Changing a minibinder against demethylmenaquinone methyltransferase

The starting design is an 89-residue minibinder that lays its second and third helices against a demethylmenaquinone methyltransferase from Pseudomonadota. Every structure and binding outcome here is a model's prediction, with nothing measured in the lab.

Target sequence: MLDSTPKSHAALMDQTYRRQRLIYDLTRKYYLFGRDRLIADLNPKAGAHILEVACGTGRNLQVAARTYPHCAFYGLDISSEMLTSARAKLGTRVQLAQADACDFDAGQLFRRAEFDRIFISYGVSMIPDWQAALRMAYRHLTPGGSLHVVDFSDQSGWPRWFEAALNRWLQKFHVAPRRDLDRVLTRIAAPHGAKVTHRQLYRGYAQYGVIQKPRSERRPDAI

Starting design: MSKEKVTEEDLDELYEELDELLDELIEYAEKVDKKEEKKYIESLKEKFKESRKSFAKGNPKENLEVFRALFKAMLKSELEMLKEEEKKK

Computed backbone of the complex, before any changes:
Amino acid sequence: MLDSTPKSHAALMDQTYRRQRLIYDLTRKYYLFGRDRLIADLNPKAGAHILEVACGTGRNLQVAARTYPHCAFYGLDISSEMLTSARAKLGTRVQLAQADACDFDAGQLFRRAEFDRIFISYGVSMIPDWQAALRMAYRHLTPGGSLHVVDFSDQSGWPRWFEAALNRWLQKFHVAPRRDLDRVLTRIAAPHGAKVTHRQLYRGYAQYGVIQKPRSERRPDAI
Amino acid sequence: MSKEKVTEEDLDELYEELDELLDELIEYAEKVDKKEEKKYIESLKEKFKESRKSFAKGNPKENLEVFRALFKAMLKSELEMLKEEEKKK
């Protein structure tokens, strides 16, 4: 059910943040499953511009910036509390902005309309309109750029009792594994002739998907 | 680089650590009078016990470590929630 009360603003989002913080503090290793693979797979050229959507406290951006010291980094998140921590962690190395992943204008936020790499690590499962967030991210890719997503998956390789227990636990934190991620990425890619890869990690604990925007498809800058 | 395989010592360590945590959860659920939660945790303990051969020697150790990390985190999270319930009493 969609919350129709606008009072779910930043103050009520703080309740969600506390729940996310609790799971994060108790389960830090789990947000690392697949994260290092994603960062290595970004493989940007020197001078590339790299955005993390739903960047939280900036831990992934810190690792990515160390891994690719000749790239420019950007992060956005809806939570001002997380961004306060991210700014303290990242200083001026990374440009940060408060924004809704489903509806943002990077030109206004960062004075840059497009990015060579965009990644979302364990954010899609926490965004109710996650398909809109993925479409928004894809639109902000340069020609030849790629969108990388890692998140919870269907646990198909684990015993059913453990799958049930894990999903019951994740539900308490408003985490919803997106079983249709592969289909949604393919649907986003198809009109543009973009290439999609998708695979399961750790017996279905996590999934990793990439959309590669073709170099020959350029969005008109006219208008 | 050689792929590490699950040993019997790995399984003994896993079960010793997580059985202890499950027992602590059961104790706290009883302490705060959460009968349904206690019953649920007891069922997890039984299913975990029954799963030992699923982790049998020879399987990739990475799979065991991922399971250990996930289950441990889940159990610790539940324990913290139960401890918060006790403080409200």

On binder helix 2, L44, K47, F48 and S51 gather around target W161, while E37 and Y40 meet target R168. Helix 3 runs along a largely aromatic surface that includes target Y30, F33, W158, F162 and W169, and its E78 forms a salt bridge with target K172. Below, residues belong to the binder unless marked as the target's.

1. Y to Q at position 40 and N to E at position 63 leave the design about as likely to bind, by the model. E63 adds a salt bridge to the existing contact with target R203. However, Q40 loses the tyrosine's packing against target R168, and E37's bridge to that arginine goes too. Gain and loss may cancel, and the start remains the working design.

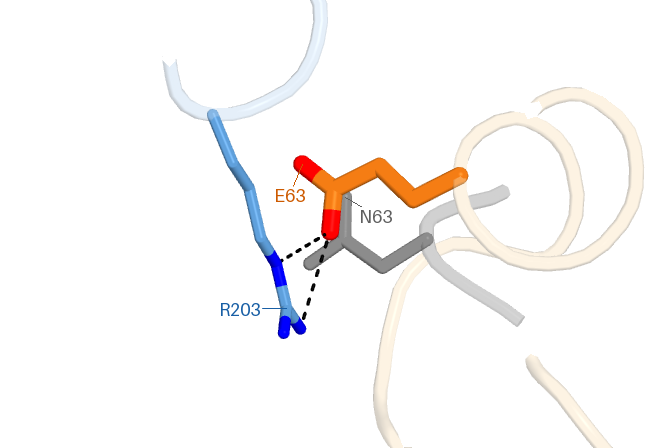
N to E at position 63, with the old side chain in gray, the new one in orange and target R203 in blue. Here and below, any dashes link polar atoms that lie close in one sampled model; the discussion ignores those that don't recur across predictions.

2. F to M at position 48 and E to L at position 78 make little difference to predicted binding, and neither is kept. Methionine rests against target W161 as phenylalanine does. Leucine cannot form the salt bridge with target K172, though new contacts elsewhere, including F55 against target W158, may compensate.

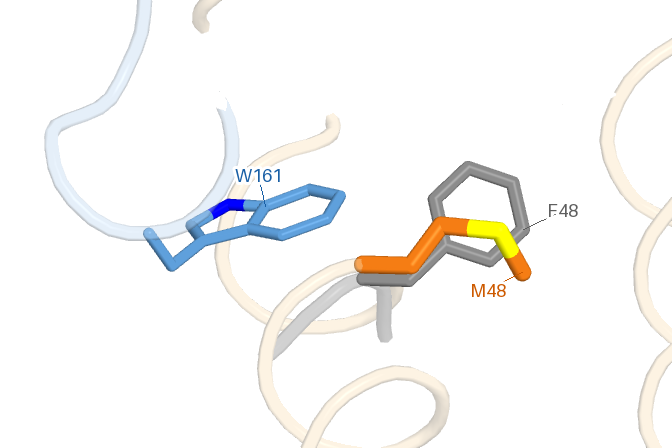
F to M at position 48, beside target W161.

3. With K to M at position 47 and F to P at position 67, the model finds binding far less likely. M47 still touches target W161, but where F67 reaches target W158, W161 and F162, proline reaches only the first. Proline also disrupts helical hydrogen bonding, making it the likelier culprit, although the trial does not separate the changes.

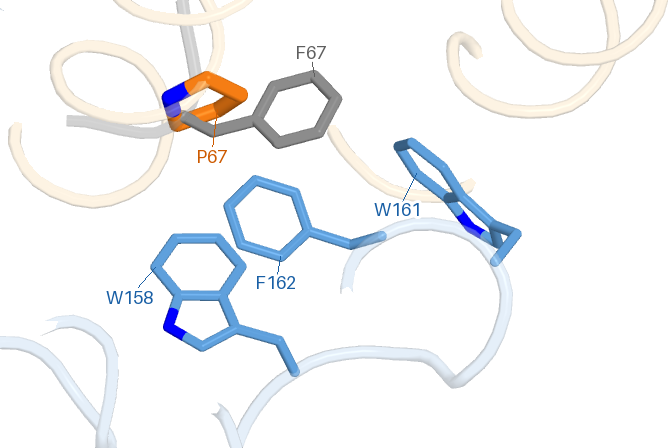
F to P at position 67, with target W158, W161 and F162.

4. This trial combines Y to F at position 40, K to F at position 47, E to A at position 78 and M to I at position 81. Binding becomes far less likely, by the model. The original residues meet target R168, W161, K172 and F173, respectively. The variant cannot be placed reliably, so there are no new contacts to explain the drop.

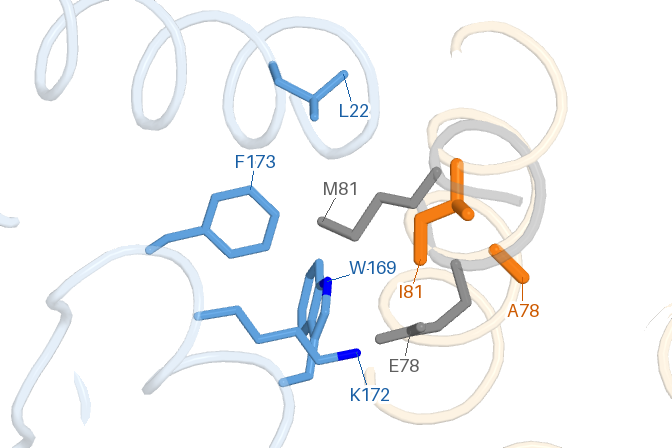
M to I at position 81 and E to A at position 78, overlaid on the earlier pose near target W169, K172 and F173.

5. N to L at position 63, A to R at position 73, K to L at position 76 and S to A at position 77 sharply lower the predicted chance of binding. The variant's placement is uncertain. Arginine may be too large where A73 sits against target T27 and Y30, and alanine lacks the hydroxyl that lets S77 hydrogen-bond to target W169.

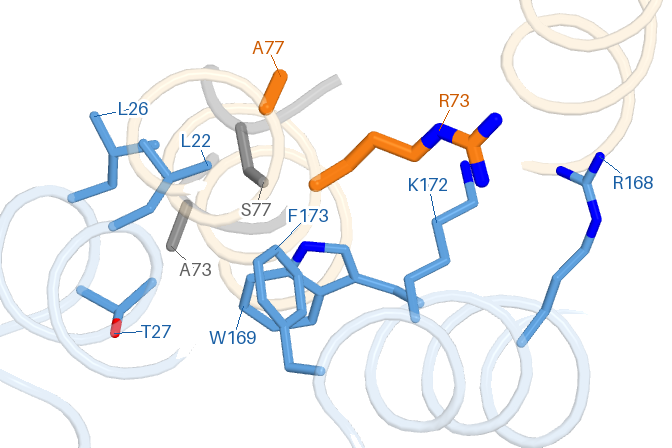
S to A at position 77 and A to R at position 73, overlaid on the earlier pose near target L26, T27 and W169.

6. Next come Y to V at position 40, A to E at position 69, F to I at position 71 and M to I at position 81. The model rates this design much less likely to bind. V40 lets go of target R168, E69 trades target F33 for target K29, I71 loses target W161, and I81 loses target F173. S51's hydrogen bond also disappears. Thinner coverage of the aromatic surface is a plausible cause.

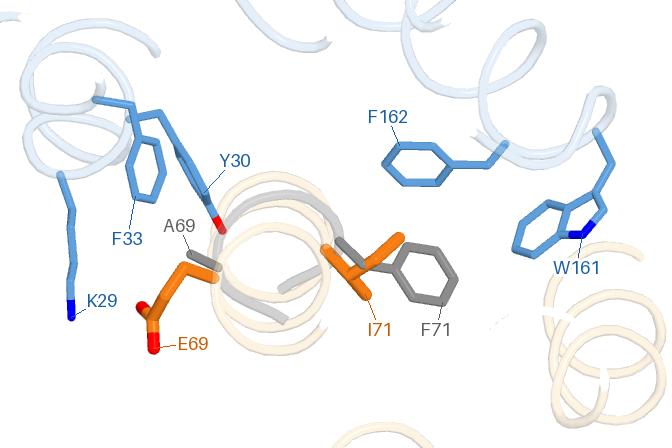
A to E at position 69 and F to I at position 71, with target K29, Y30, F33, W161 and F162.

7. After E to D at position 37 and A to Y at position 69, the modelled likelihood of binding is about the same. The shorter aspartate drops the salt bridge to target R168, and tyrosine makes no lasting contact where alanine touches target Y30 and F33. The contacts do not explain why these losses cost so little. The working design is still the start.

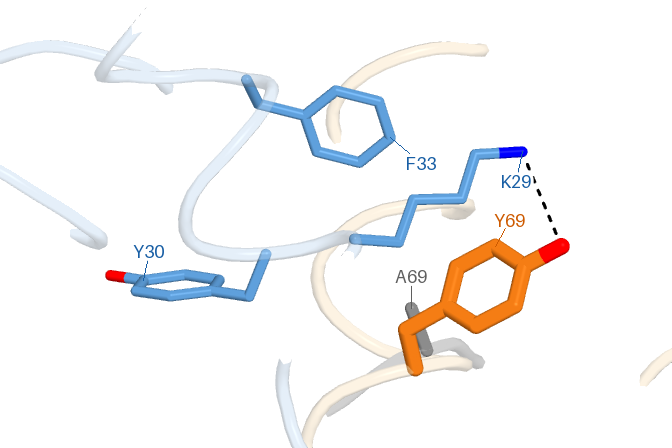
A to Y at position 69, near target K29, Y30 and F33.

8. S to M at position 54 and K to E at position 76 make the design more likely to bind, by the model. Serine has no stable partner, whereas methionine reaches target P159, plausibly extending the nonpolar interface onto that loop. K76 only grazes target L26, and E76 makes no regular contact. Either change could contribute, and both enter the working design.

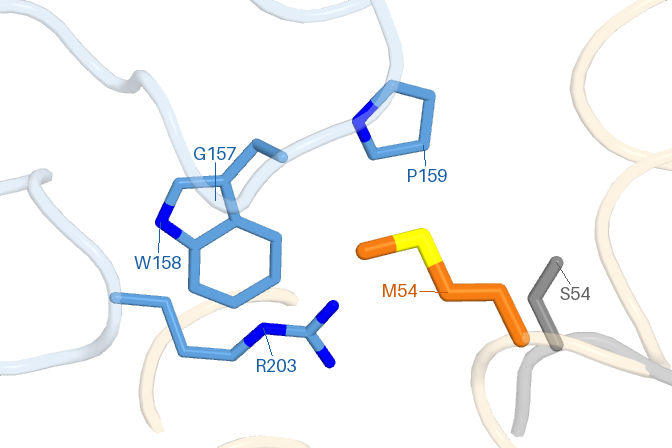
S to M at position 54, with target G157, W158, P159 and R203.

9. L to V at position 70, on its own, raises the predicted likelihood of binding. Valine touches target F162 and Y205 just as leucine does, while M74 gains contact with target L166 and S51 with target W161. The smaller side chain may let its neighbors settle closer. V70 is carried forward.

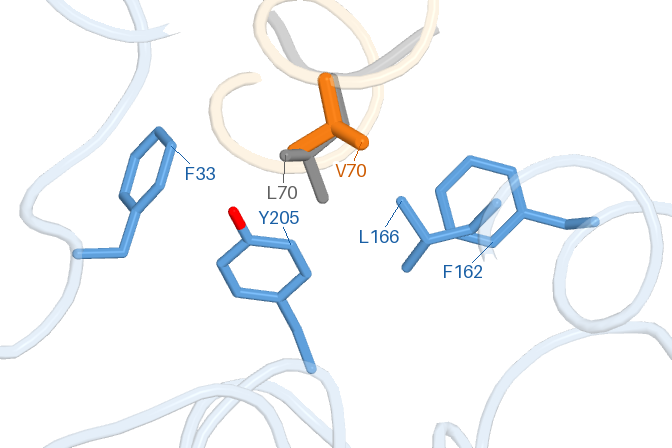
L to V at position 70, among target F33, F162, L166 and Y205.

10. Y to R at position 40, F to Y at position 48, E to F at position 62 and F to V at position 67 leave the design far less likely to bind, in the model's view. Y48 and F62 keep their predecessors' partners, target W161 and Y202. But R40 puts a positive charge close to target R168, and V67 loses touch with the aromatic cluster. Repulsion and lost packing may both matter.

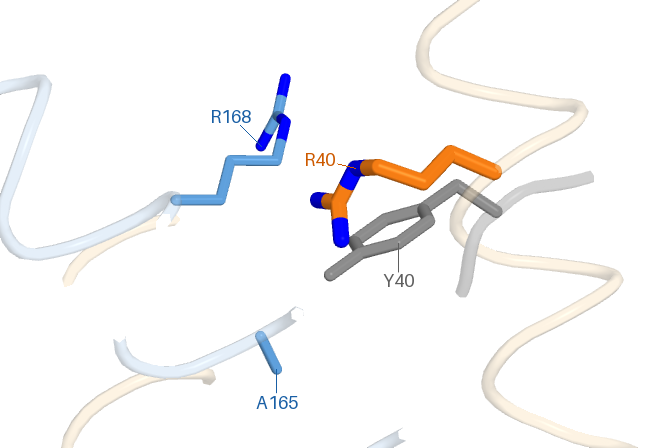
Y to R at position 40, beside target A165 and R168.

11. The changes here are K to F at position 47, V to A at position 66, M to F at position 74 and E to V at position 78. Binding is predicted to be much less likely, and no dependable arrangement emerges. Trimming V66 could weaken packing against target F33, Y202 and Y205, and a rigid ring may fit poorly in M74's place, but both ideas are conjecture.

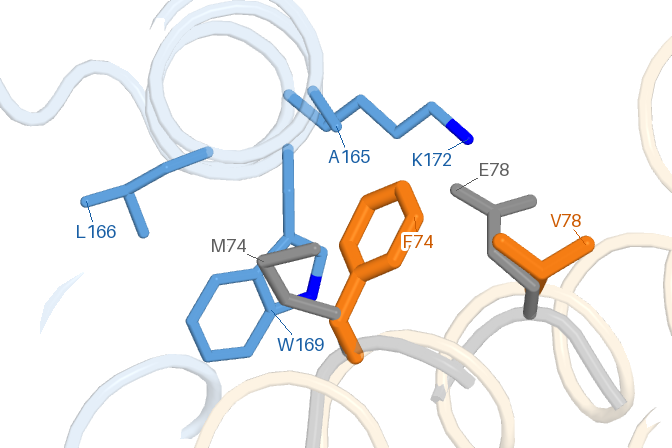
M to F at position 74 and E to V at position 78, overlaid on the earlier pose near target A165, L166, W169 and K172.

12. With only M to Y at position 74, the design is less likely to bind, by the model. Methionine lies against target A165, L166 and W169, while tyrosine retains just the tryptophan. M81 also loses target K172. A flexible, nonpolar chain seems to follow this target helix better than a flat ring with a polar tip, and M74 stays.

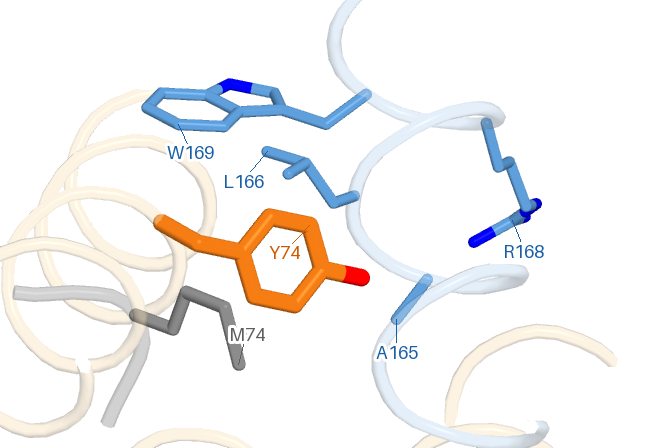
M to Y at position 74, with target A165, L166, R168 and W169.

13. D to L at position 19, G to F at position 58, F to L at position 67 and M to E at position 81 make binding more likely, according to the model. L19 has no stable target contact. F58 reaches from a loop to target W158 and R203, where glycine has no partner. L67 keeps target W158 and F162 but gives up target W161, which F55 now touches. E81 replaces packing against target K172 and F173 with a salt bridge to that lysine. The credit cannot be divided, and all four join the working design.

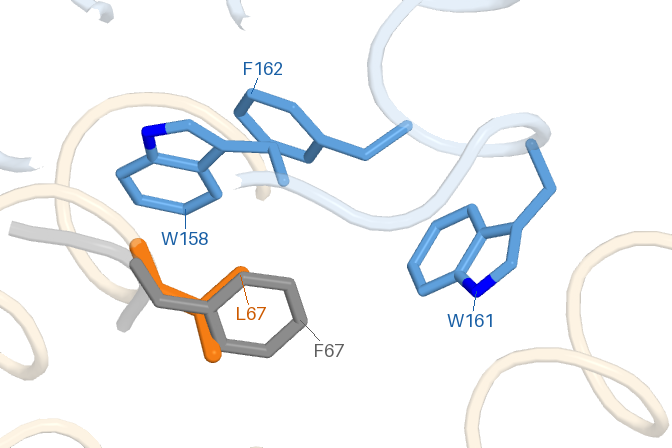
F to L at position 67, with target W158, W161 and F162.

14. Combining F to L at position 71, M to R at position 74, S to A at position 77 and E to D at position 78 lowers the modelled chance of binding. L71 still meets target W161. R74 hydrogen-bonds to the backbone of target A165 but loses methionine's contacts with target F162, L166 and W169. A77 loses target W169 too, and D78 no longer bridges to target K172. The new polar contacts probably cannot repay these losses.

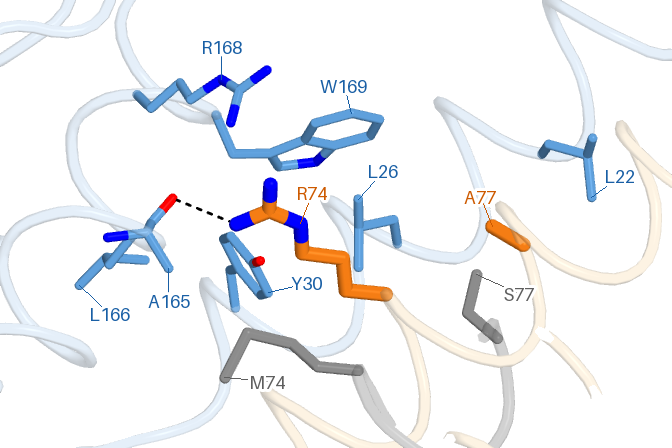
M to R at position 74 and S to A at position 77, near target A165, L166 and W169.

15. N to F at position 63, V to A at position 66, V to A at position 70 and E to M at position 81 give a design far less likely to bind, by the model. F63 keeps target R203 and adds target Y202, but A66 retains only target F33, A70 loses target F162, and M81 merely brushes target K172. The alanines may leave gaps, compounded by the missing salt bridge.

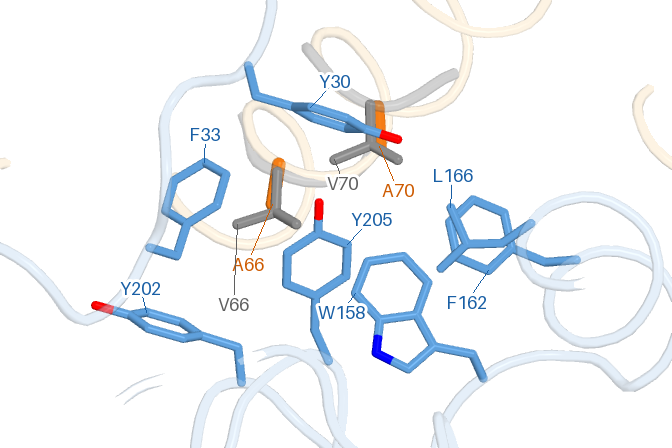
V to A at positions 66 and 70, among target F33, W158, F162, Y202 and Y205.

The best design overall is the one from trial 13, which also carries the changes from trials 8 and 9. The model is confident in its interface and finds it far more likely to bind than the start.

Final design: MSKEKVTEEDLDELYEELLELLDELIEYAEKVDKKEEKKYIESLKEKFKESRKMFAKFNPKENLEVLRAVFKAMLESELEELKEEEKKK

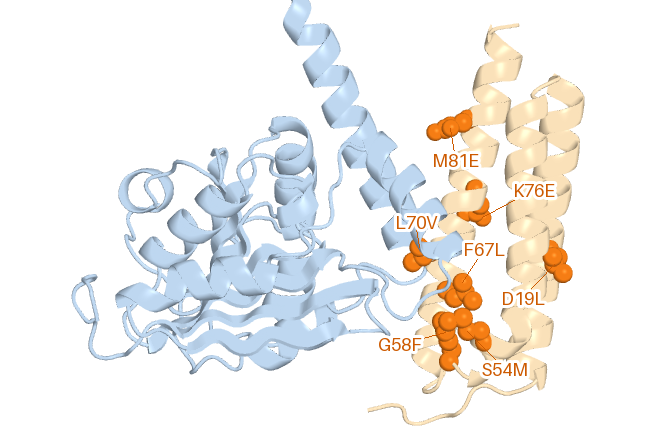
The final complex, with the target in pale blue, the binder in pale orange and side chains that differ from the start as orange spheres.

For this target, the predictions favor broad, closely fitted nonpolar coverage. F48, F55 and F71 surround target W161, while M54 and F58 cover the loop holding target W158 and P159. Helix 3 suits medium-sized nonpolar side chains at V66, L67, V70 and M74, with a small A73. Single changes support valine over leucine at position 70 and methionine over tyrosine at position 74; the other preferences are inferred from grouped changes.

Around that core, the favored design uses S51 and S77 to hydrogen-bond to target W161 and W169, and glutamates at positions 37, 78 and 81 to pair with target R168 and K172, though not every bridge appears essential. The predictions argue against proline within helix 3, positive charge beside target R168, arginine at positions 73 or 74, and trimming positions 66, 67 and 70 until they no longer reach the target's aromatic rings.